# Mutations in an antibody Fv modeled against a DUF6948 domain-containing protein from Paracoccaceae

Target sequence: MGDTAEKNKPVNFADPEWDGRLQIVLIRCYASGVHVGGLVRRDGREVVLANARRLWRWHTGGAGISLSEVSLTGIDRYRSRICAVVPKITLLDALEVIPMSDEAVASVMGAAVYKP

Starting Fv (heavy chain H: and light chain L:, each numbered sequentially): VH: EVQLVQSGAEVKKPGASVKVSCKASGYTFTDYALYWVRQAPGQGLEWIGEIQTQIGFRNFNEKFKSRATLTVDTSTSTAYLELSSLRSEDTAVYYCAREDEDDYWGQGTLVTVSS VL: DIQMTQSPSSLSASVGDRVTITCKASQNVGSQVAWFQQKPGKAPKGLIYSASYLESGVPSRFSGSGSGTDFTLTISSLQPEDFATYYCQQYFSTIATFGQGTKVEIK

A model of the two together, with the target as the first chain:
Amino acid sequence: MGDTAEKNKPVNFADPEWDGRLQIVLIRCYASGVHVGGLVRRDGREVVLANARRLWRWHTGGAGISLSEVSLTGIDRYRSRICAVVPKITLLDALEVIPMSDEAVASVMGAAVYKP
Amino acid sequence: EVQLVQSGAEVKKPGASVKVSCKASGYTFTDYALYWVRQAPGQGLEWIGEIQTQIGFRNFNEKFKSRATLTVDTSTSTAYLELSSLRSEDTAVYYCAREDEDDYWGQGTLVTVSS
Amino acid sequence: DIQMTQSPSSLSASVGDRVTITCKASQNVGSQVAWFQQKPGKAPKGLIYSASYLESGVPSRFSGSGSGTDFTLTISSLQPEDFATYYCQQYFSTIATFGQGTKVEIK
Repeated sequence: MGDTAEKNKPVNFADPEWDGRLQIVLIRCYASGVHVGGLVRRDGREVVLANARRLWRWHTGGAGISLSEVSLTGIDRYRSRICAVVPKITLLDALEVIPMSDEAVASVMGAAVYKP
Repeated sequence: EVQLVQSGAEVKKPGASVKVSCKASGYTFTDYALYWVRQAPGQGLEWIGEIQTQIGFRNFNEKFKSRATLTVDTSTSTAYLELSSLRSEDTAVYYCAREDEDDYWGQGTLVTVSS
Repeated sequence: DIQMTQSPSSLSASVGDRVTITCKASQNVGSQVAWFQQKPGKAPKGLIYSASYLESGVPSRFSGSGSGTDFTLTISSLQPEDFATYYCQQYFSTIATFGQGTKVEIK
């Protein structure tokens, strides 16, 4: 493997599925908000995510709040509030499961930690 | 008060590596991403890359991706930039900065690459 | 990479002048633009984020505007401490880029 290339990979959180094997999705829930994380499994409205971050507040780069835009191009990190990583979360009322582009994943997962 | 204190100046030969440290204080280190910028003498600012300090997620300017390594040590609240295979064009002041609505910058570290 | 092109590259102005610096992105970056001030021998200092929001402690004579590809930093009444080089930065892409800088000199 090349010199620095391997060292620049995302940090593995001790879950081998995180290291690029899981599809990263945005989940909108009815009552429990919006989450981005690795899709471990889905059964109806129940969704299990690995290394998930809650979007406490989100703004797109165009000053909008569309979750479709978030999934495509990410967030404005300075106007958005992205919570700390939770290693595993089970969401019980998921309404939308939206695959994230690579750019959107980097945008959200690189954001500073918001502590509500 | 928030402070980012960088390691001292370095003089290196072409082909060597350099590791610049950035020690943070005055805030919870893992709550903020850090990014690195360099400025060659008489030139503008060049973004190198960033690291989300809680989860280690990294993004790099493609120009540096093969030669740059970003790491953190959360026990000492210190971030590191390592740049390998140095060339004379890498002579610059290297800055770390905290990503937030209000930014904070380290004092800069001069790295000189000469034969 | 998204290029940020600043105009002008330098300008001369007097205390009290209104100064306008523009920045053009090579593609739509929404409002994800920041502005920085840098004095010789010093680290850059953030002024504006999200195109138009002032950072804490930045004097109200500084303002930013724009969205999409065209952005402007305005200093409404130039002060002696404002002679510096100014940079725009886009952070819409995960690879942030800076403009080449605009040097504001005393006339």

All structures and changes in binding reported here came from prediction, and none from measurement.

## CDR-L3 and the heavy-chain loops

In step 1, the predicted consequence of L:T94P was preserved binding relative to the template, the best design so far and at this point the starting Fv. L:Thr94 in CDR-L3 had packed on the target's helical Glu103 and Ala106 and formed a backbone hydrogen bond to Glu103. Proline, which has no backbone NH, kept the packing but lost the bond, suggesting that the bond was dispensable. The mutation was not retained.

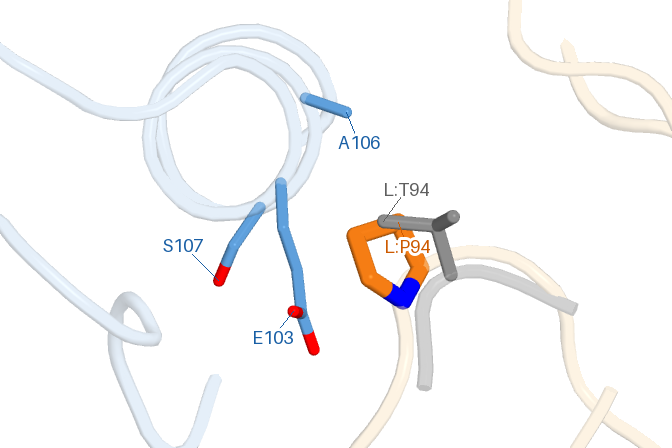
L:T94P beside target Glu103 and Ala106, with the old side chain in gray, the new one in orange and target residues in blue. The close-ups each come from a single predicted structure, whose polar contacts are dashed; the text follows the consensus of the predictions, so the two can differ.

The Fv bearing H:R58D (step 2) was predicted to bind about as well as the template. H:Arg58 in CDR-H2 had only grazed target Pro10, and aspartate made no stable contact. The charge reversal probably lay too far toward the edge to matter, and arginine stayed.

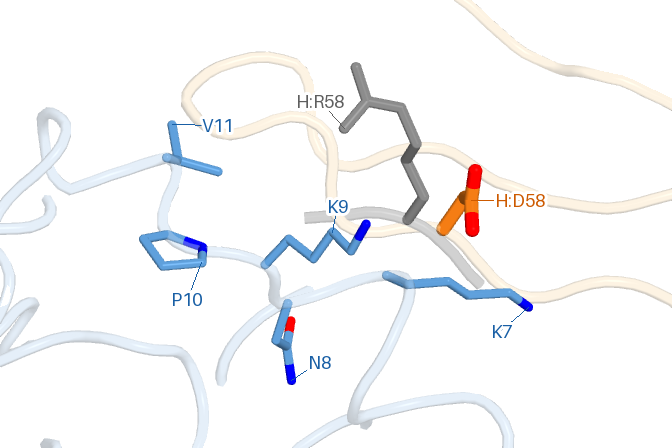
H:R58D near the target stretch from Lys7 to Val11.

The predicted effect of H:D31S (step 3) was weaker binding. H:Asp31 in CDR-H1 had packed on target Lys115, formed a salt bridge with it, and shared a backbone hydrogen bond with target Val113. The serine variant could not be placed reliably on the target and was discarded. A short, neutral side chain cannot balance lysine's charge, which may explain the loss.

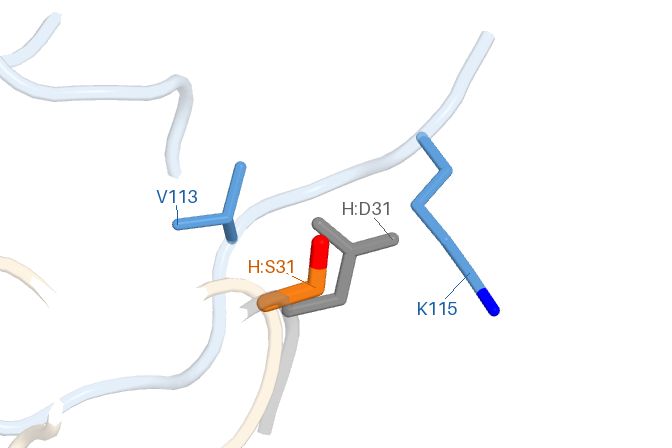
H:D31S with target Val113 and Lys115.

When H:E101Q was modeled in step 4, the stability of the complex was essentially unaffected. H:Glu101 in CDR-H3 had formed a salt bridge with target Arg81 and packed on target Tyr78. Glutamine lost the bridge, kept the packing and hydrogen-bonded to the Tyr78 backbone, while H:Gln54 gained packing on target Val85. Either the bridge contributed little or the new contacts offset it. Glutamate was kept.

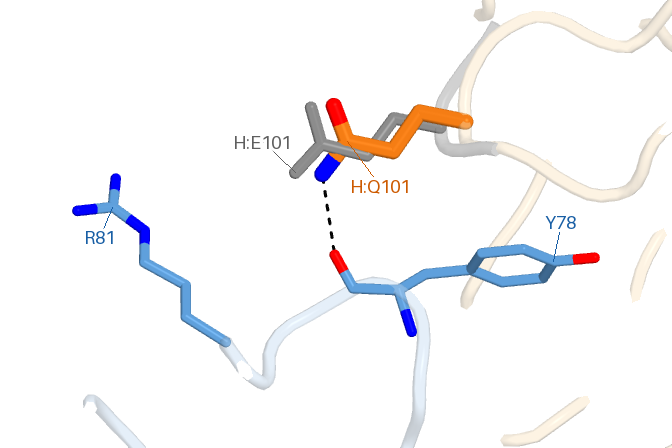
H:E101Q with target Tyr78 and Arg81.

Against the template, H:D31P (step 5) lost on predicted binding. No dependable pose emerged to replace the aspartate's contacts with target Val113 and Lys115, and the mutation was dropped. Proline may have strained the loop, but it also shared with serine the lack of a negative charge.

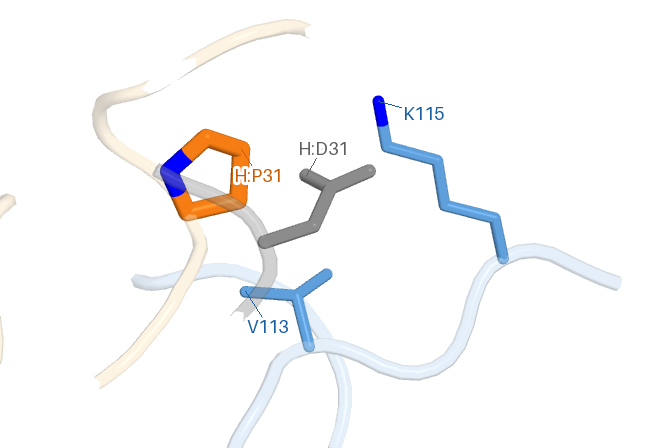
H:D31P with target Val113 and Lys115.

## Light-chain contacts and the Lys115 site

With L:Y49W in place (step 6), predicted binding was about the same as for the template. The larger ring at this framework position packed on target Tyr78, as tyrosine had. L:Ser50 switched its hydrogen bond from target Asp76 to Arg79, L:Phe92 lost its packing on target Thr73, and H:Gln54 gained packing on target Val85. The extra bulk appeared to rearrange contacts without net benefit, and tyrosine remained.

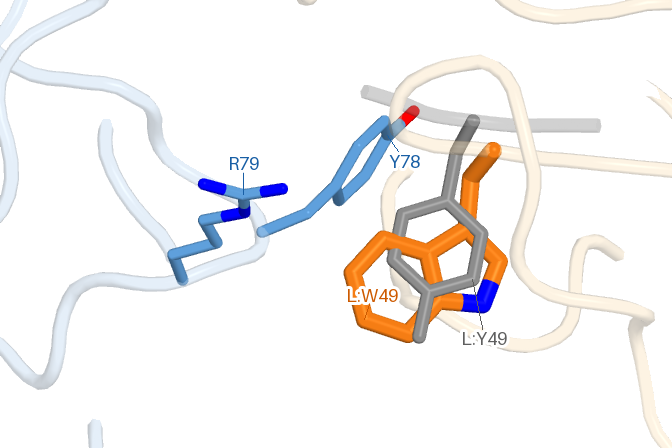
L:Y49W with target Tyr78 and Arg79.

The computed consequence of H:D31R (step 7) was weakened binding. It replaced the acidic partner of target Lys115 with a positive side chain, and the resulting pose was too uncertain to assign contacts. Repulsion was plausible, although the neutral replacements suggested that losing the salt bridge was enough. The template kept its aspartate.

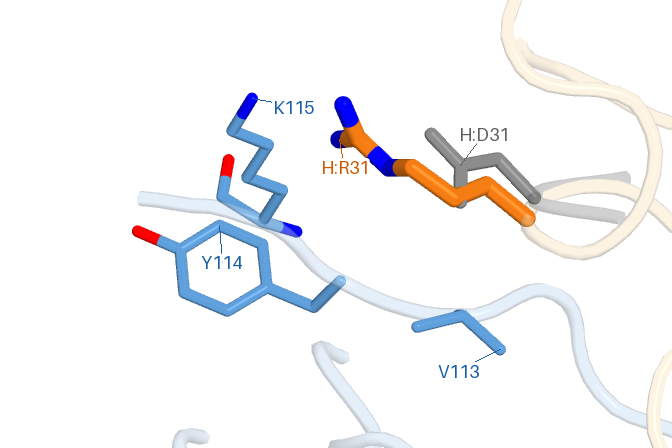
H:D31R with target Val113, Tyr114 and Lys115.

In step 8, the Fv carrying L:S31Y was expected to hold the target as well as the template did. L:Ser31 in CDR-L1 had made a backbone-to-backbone hydrogen bond with target Gly61. Tyrosine preserved this bond, which needs no particular side-chain group, and added packing on target Ala63. That contact apparently offered little, and the mutation was not adopted.

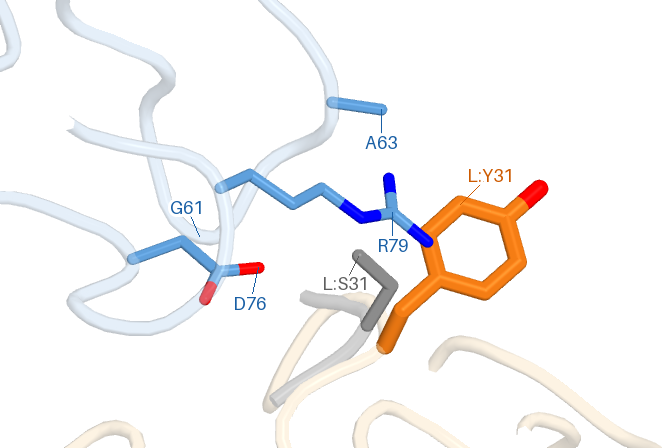
L:S31Y with target Gly61, Ala63, Asp76 and Arg79.

Step 9 combined H:D31M, H:F57I and L:S50R, and the predicted effect was much weaker binding. In the template, H:Asp31 had paired with target Lys115, H:Phe57 in CDR-H2 had packed on target Ala106 and Met109, and L:Ser50 in CDR-L2 had hydrogen-bonded to target Asp76 and packed on Arg79.

The variant had no trustworthy pose and was rejected. Losing the aspartate fitted the earlier declines, but a smaller hydrophobic group against the helix or an arginine beside target Arg79 could also have contributed. The three effects could not be separated.

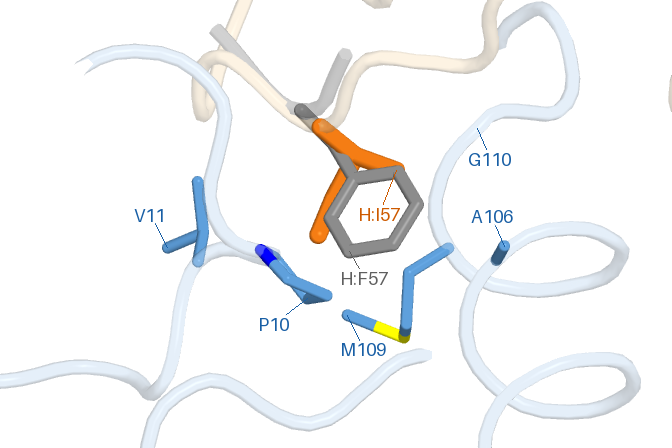
H:F57I, one of the step's three mutations, with target Ala106, Met109 and Gly110.

When L:G30N, L:S31L and L:T94I were modeled together in step 10, the complex was about as stable as before. L:Asn30 packed on target Gly61 and Gly62, which glycine had only brushed. L:Leu31 kept the backbone bond to Gly61 and added packing on Gly62, and L:Ile94 reproduced threonine's contacts with target Glu103 and Ala106. H:Asn59 and L:Gln32 also gained hydrogen bonds to the backbones of target Ala106 and Ile75, respectively. The added contacts brought no predicted advantage, and none of the mutations was kept.

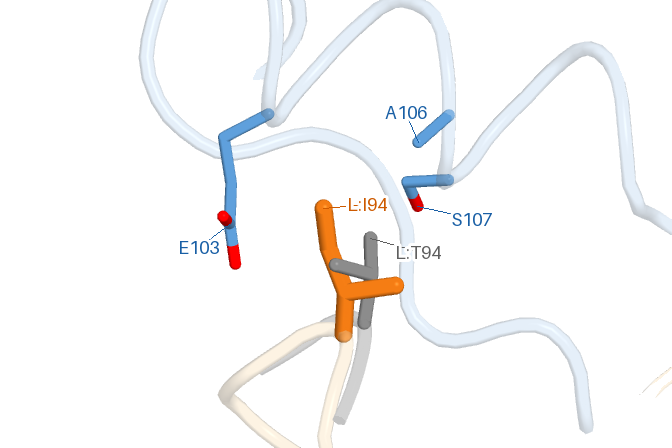
L:T94I, one of the step's three mutations, with target Glu103, Ala106 and Ser107.

## The heavy-chain CDRs

Against the template, H:D100G (step 11) won on predicted binding by a wide margin, and the variant became the new template. Both aspartate and glycine at this CDR-H3 position made only marginal contact with target Tyr78, so local contacts did not explain the gain. Elsewhere, H:Gln52 shifted its packing from target Gly110 to Met109, H:Gln54 and H:Ile55 gained packing on target Val85 and Asn51, respectively, and L:Thr94 lost its backbone bond to target Glu103. Glycine's flexibility, or the removal of a charge from a very acidic loop, may have let the Fv seat better.

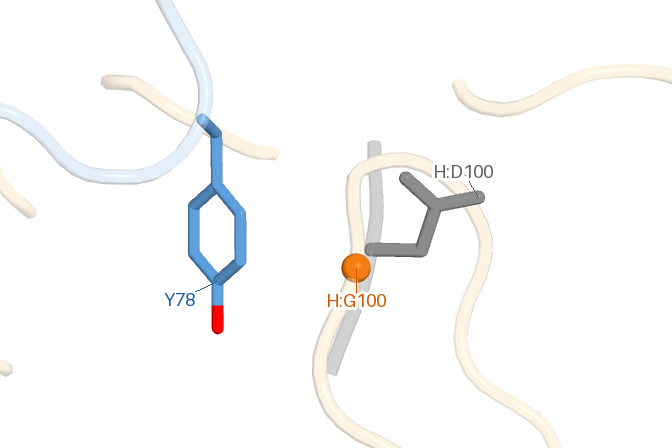
H:D100G near target Tyr78.

With H:D31Y in place (step 12), predicted binding was far weaker than for the new template. There, H:Asp31 had bridged to target Lys115 while packing on Val113 and bonding to its backbone. The tyrosine variant gave no credible pose and was set aside. A bulky aromatic ring evidently could not stand in for the carboxylate, again pointing to the charge pair.

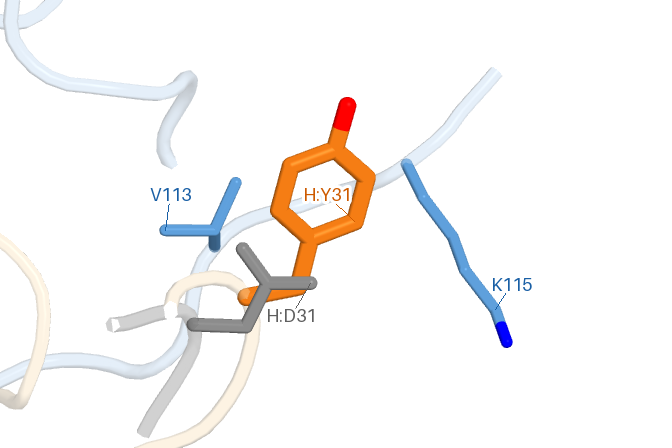
H:D31Y with target Val113 and Lys115.

The predicted consequence of H:F57W (step 13) was strengthened binding. H:Phe57 had packed on Val105, Ala106 and Met109 of the target helix. Tryptophan retained these contacts and also reached Trp18 in a target loop. Its larger ring system probably covered more of this hydrophobic patch, and the mutation joined H:D100G in the template.

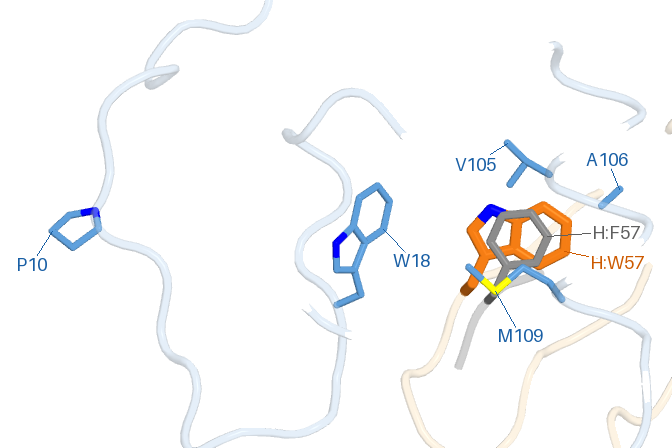
H:F57W with target Trp18, Val105, Ala106 and Met109.

## Loop contacts and the interface rim

The Fv bearing H:E99Q, L:G30L and L:Q32K (step 14) was predicted to bind better than the template, and all three mutations were carried forward. H:Glu99 in CDR-H3 had formed a salt bridge with target Arg77 and a hydrogen bond to Tyr78, whereas glutamine hydrogen-bonded to Arg77 alone. In CDR-L1, L:Leu30 packed on target Gly61, which glycine had scarcely reached. L:Lys32 gave up glutamine's packing on Gly61 and hydrogen-bonded to the backbone of target Thr73 and Ile75.

Lysine's ammonium group suits exposed backbone carbonyls, and H:Glu50 still supplied an acidic partner for Arg77. No variant isolated any of these mutations, so the gain could be credited only to the set.

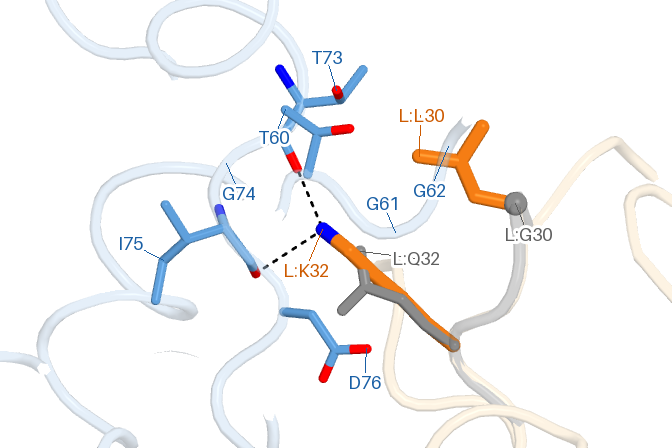
L:Q32K and L:G30L with target Gly61, Thr73, Ile75 and Asp76.

H:R58L (step 15) was predicted to make binding neither stronger nor weaker. H:Arg58 had made glancing contact with target Glu17, and leucine had no persistent partner, although H:Gln54 gained a hydrogen bond to the backbone of target Val85. As in step 2, the position appeared peripheral, and the template was unchanged.

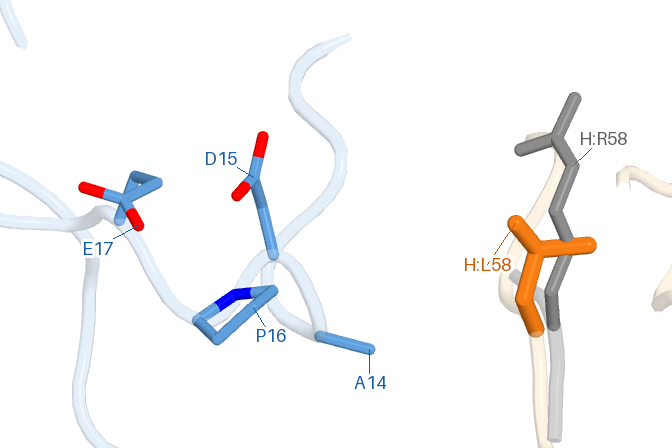
H:R58L near the target stretch from Ala14 to Glu17.

When L:S31G, L:Y53L and L:S93L were modeled in step 16, the complex was destabilized. L:Gly31 lost serine's backbone bond to target Gly61. L:Leu53 in CDR-L2 still packed on target Arg79 but could not make tyrosine's hydrogen bond to it. L:Leu93 in CDR-L3, like serine, only skimmed target Glu103. Meanwhile, L:Leu30 moved from target Gly61 to Thr73, and H:Gln54 bonded to the backbone of target Val85.

A more flexible CDR-L1 or the missing tyrosine hydroxyl could each have caused the decline, but neither was tested alone. The set was discarded.

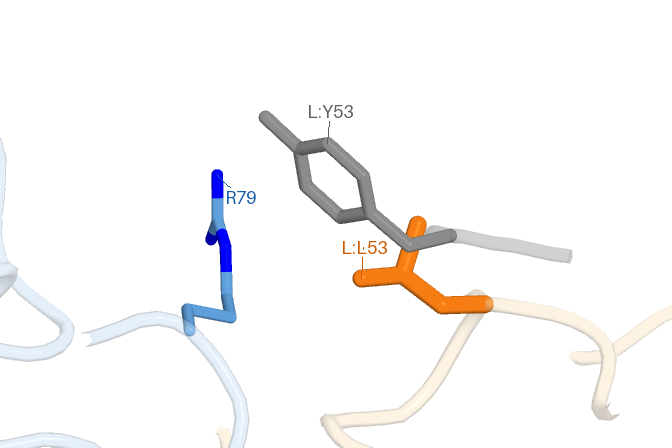
L:Y53L, one of the step's three mutations, with target Arg79.

## The resulting interface

The best design was the template from step 14, carrying H:F57W, H:E99Q, H:D100G, L:G30L and L:Q32K. Its interface was modeled with confidence, and its predicted binding was far stronger than that of the starting Fv.

Final sequence: VH: EVQLVQSGAEVKKPGASVKVSCKASGYTFTDYALYWVRQAPGQGLEWIGEIQTQIGWRNFNEKFKSRATLTVDTSTSTAYLELSSLRSEDTAVYYCARQGEDDYWGQGTLVTVSS VL: DIQMTQSPSSLSASVGDRVTITCKASQNVLSKVAWFQQKPGKAPKGLIYSASYLESGVPSRFSGSGSGTDFTLTISSLQPEDFATYYCQQYFSTIATFGQGTKVEIK

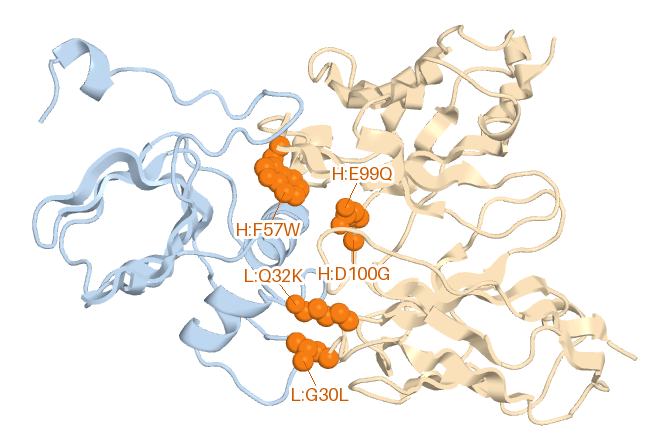
The final complex, with the target in pale blue, the Fv in pale orange and side chains that differ from the start as orange spheres.

## What the predictions favored for this target

The clearest preference was for aspartate at H:31, opposite target Lys115. Every design that replaced it fared worse, although glutamate was not tried. The patch formed by target Trp18, Val105, Ala106 and Met109 favored a large aromatic at H:57, flanked by hydrophobic H:Ile55. Glycine was strongly preferred to aspartate at H:100, despite making almost no contact.

The target loop from Asp76 to Arg79 was held by polar and aromatic side chains. H:Glu50 and H:Gln99 engaged Arg77, L:Tyr49 and L:Tyr91 packed on Tyr78, L:Ser50 bonded to Asp76, and L:Tyr53 bonded to Arg79. Of these, H:Glu50 and L:Tyr91 were never varied. Leucine at L:30 and lysine at L:32, reaching target Gly61 and the Thr73 and Ile75 backbone, were favored as a set with H:Gln99.

Substitutions at H:58, H:101, L:49 and L:94 made little predicted difference, as did larger side chains at L:31 that kept the bond to target Gly61. Above all, the predictions argued against a neutral or positive residue at H:31. More tentatively, because these appeared only in combinations, they discouraged isoleucine at H:57, arginine at L:50, glycine at L:31 and leucine at L:53.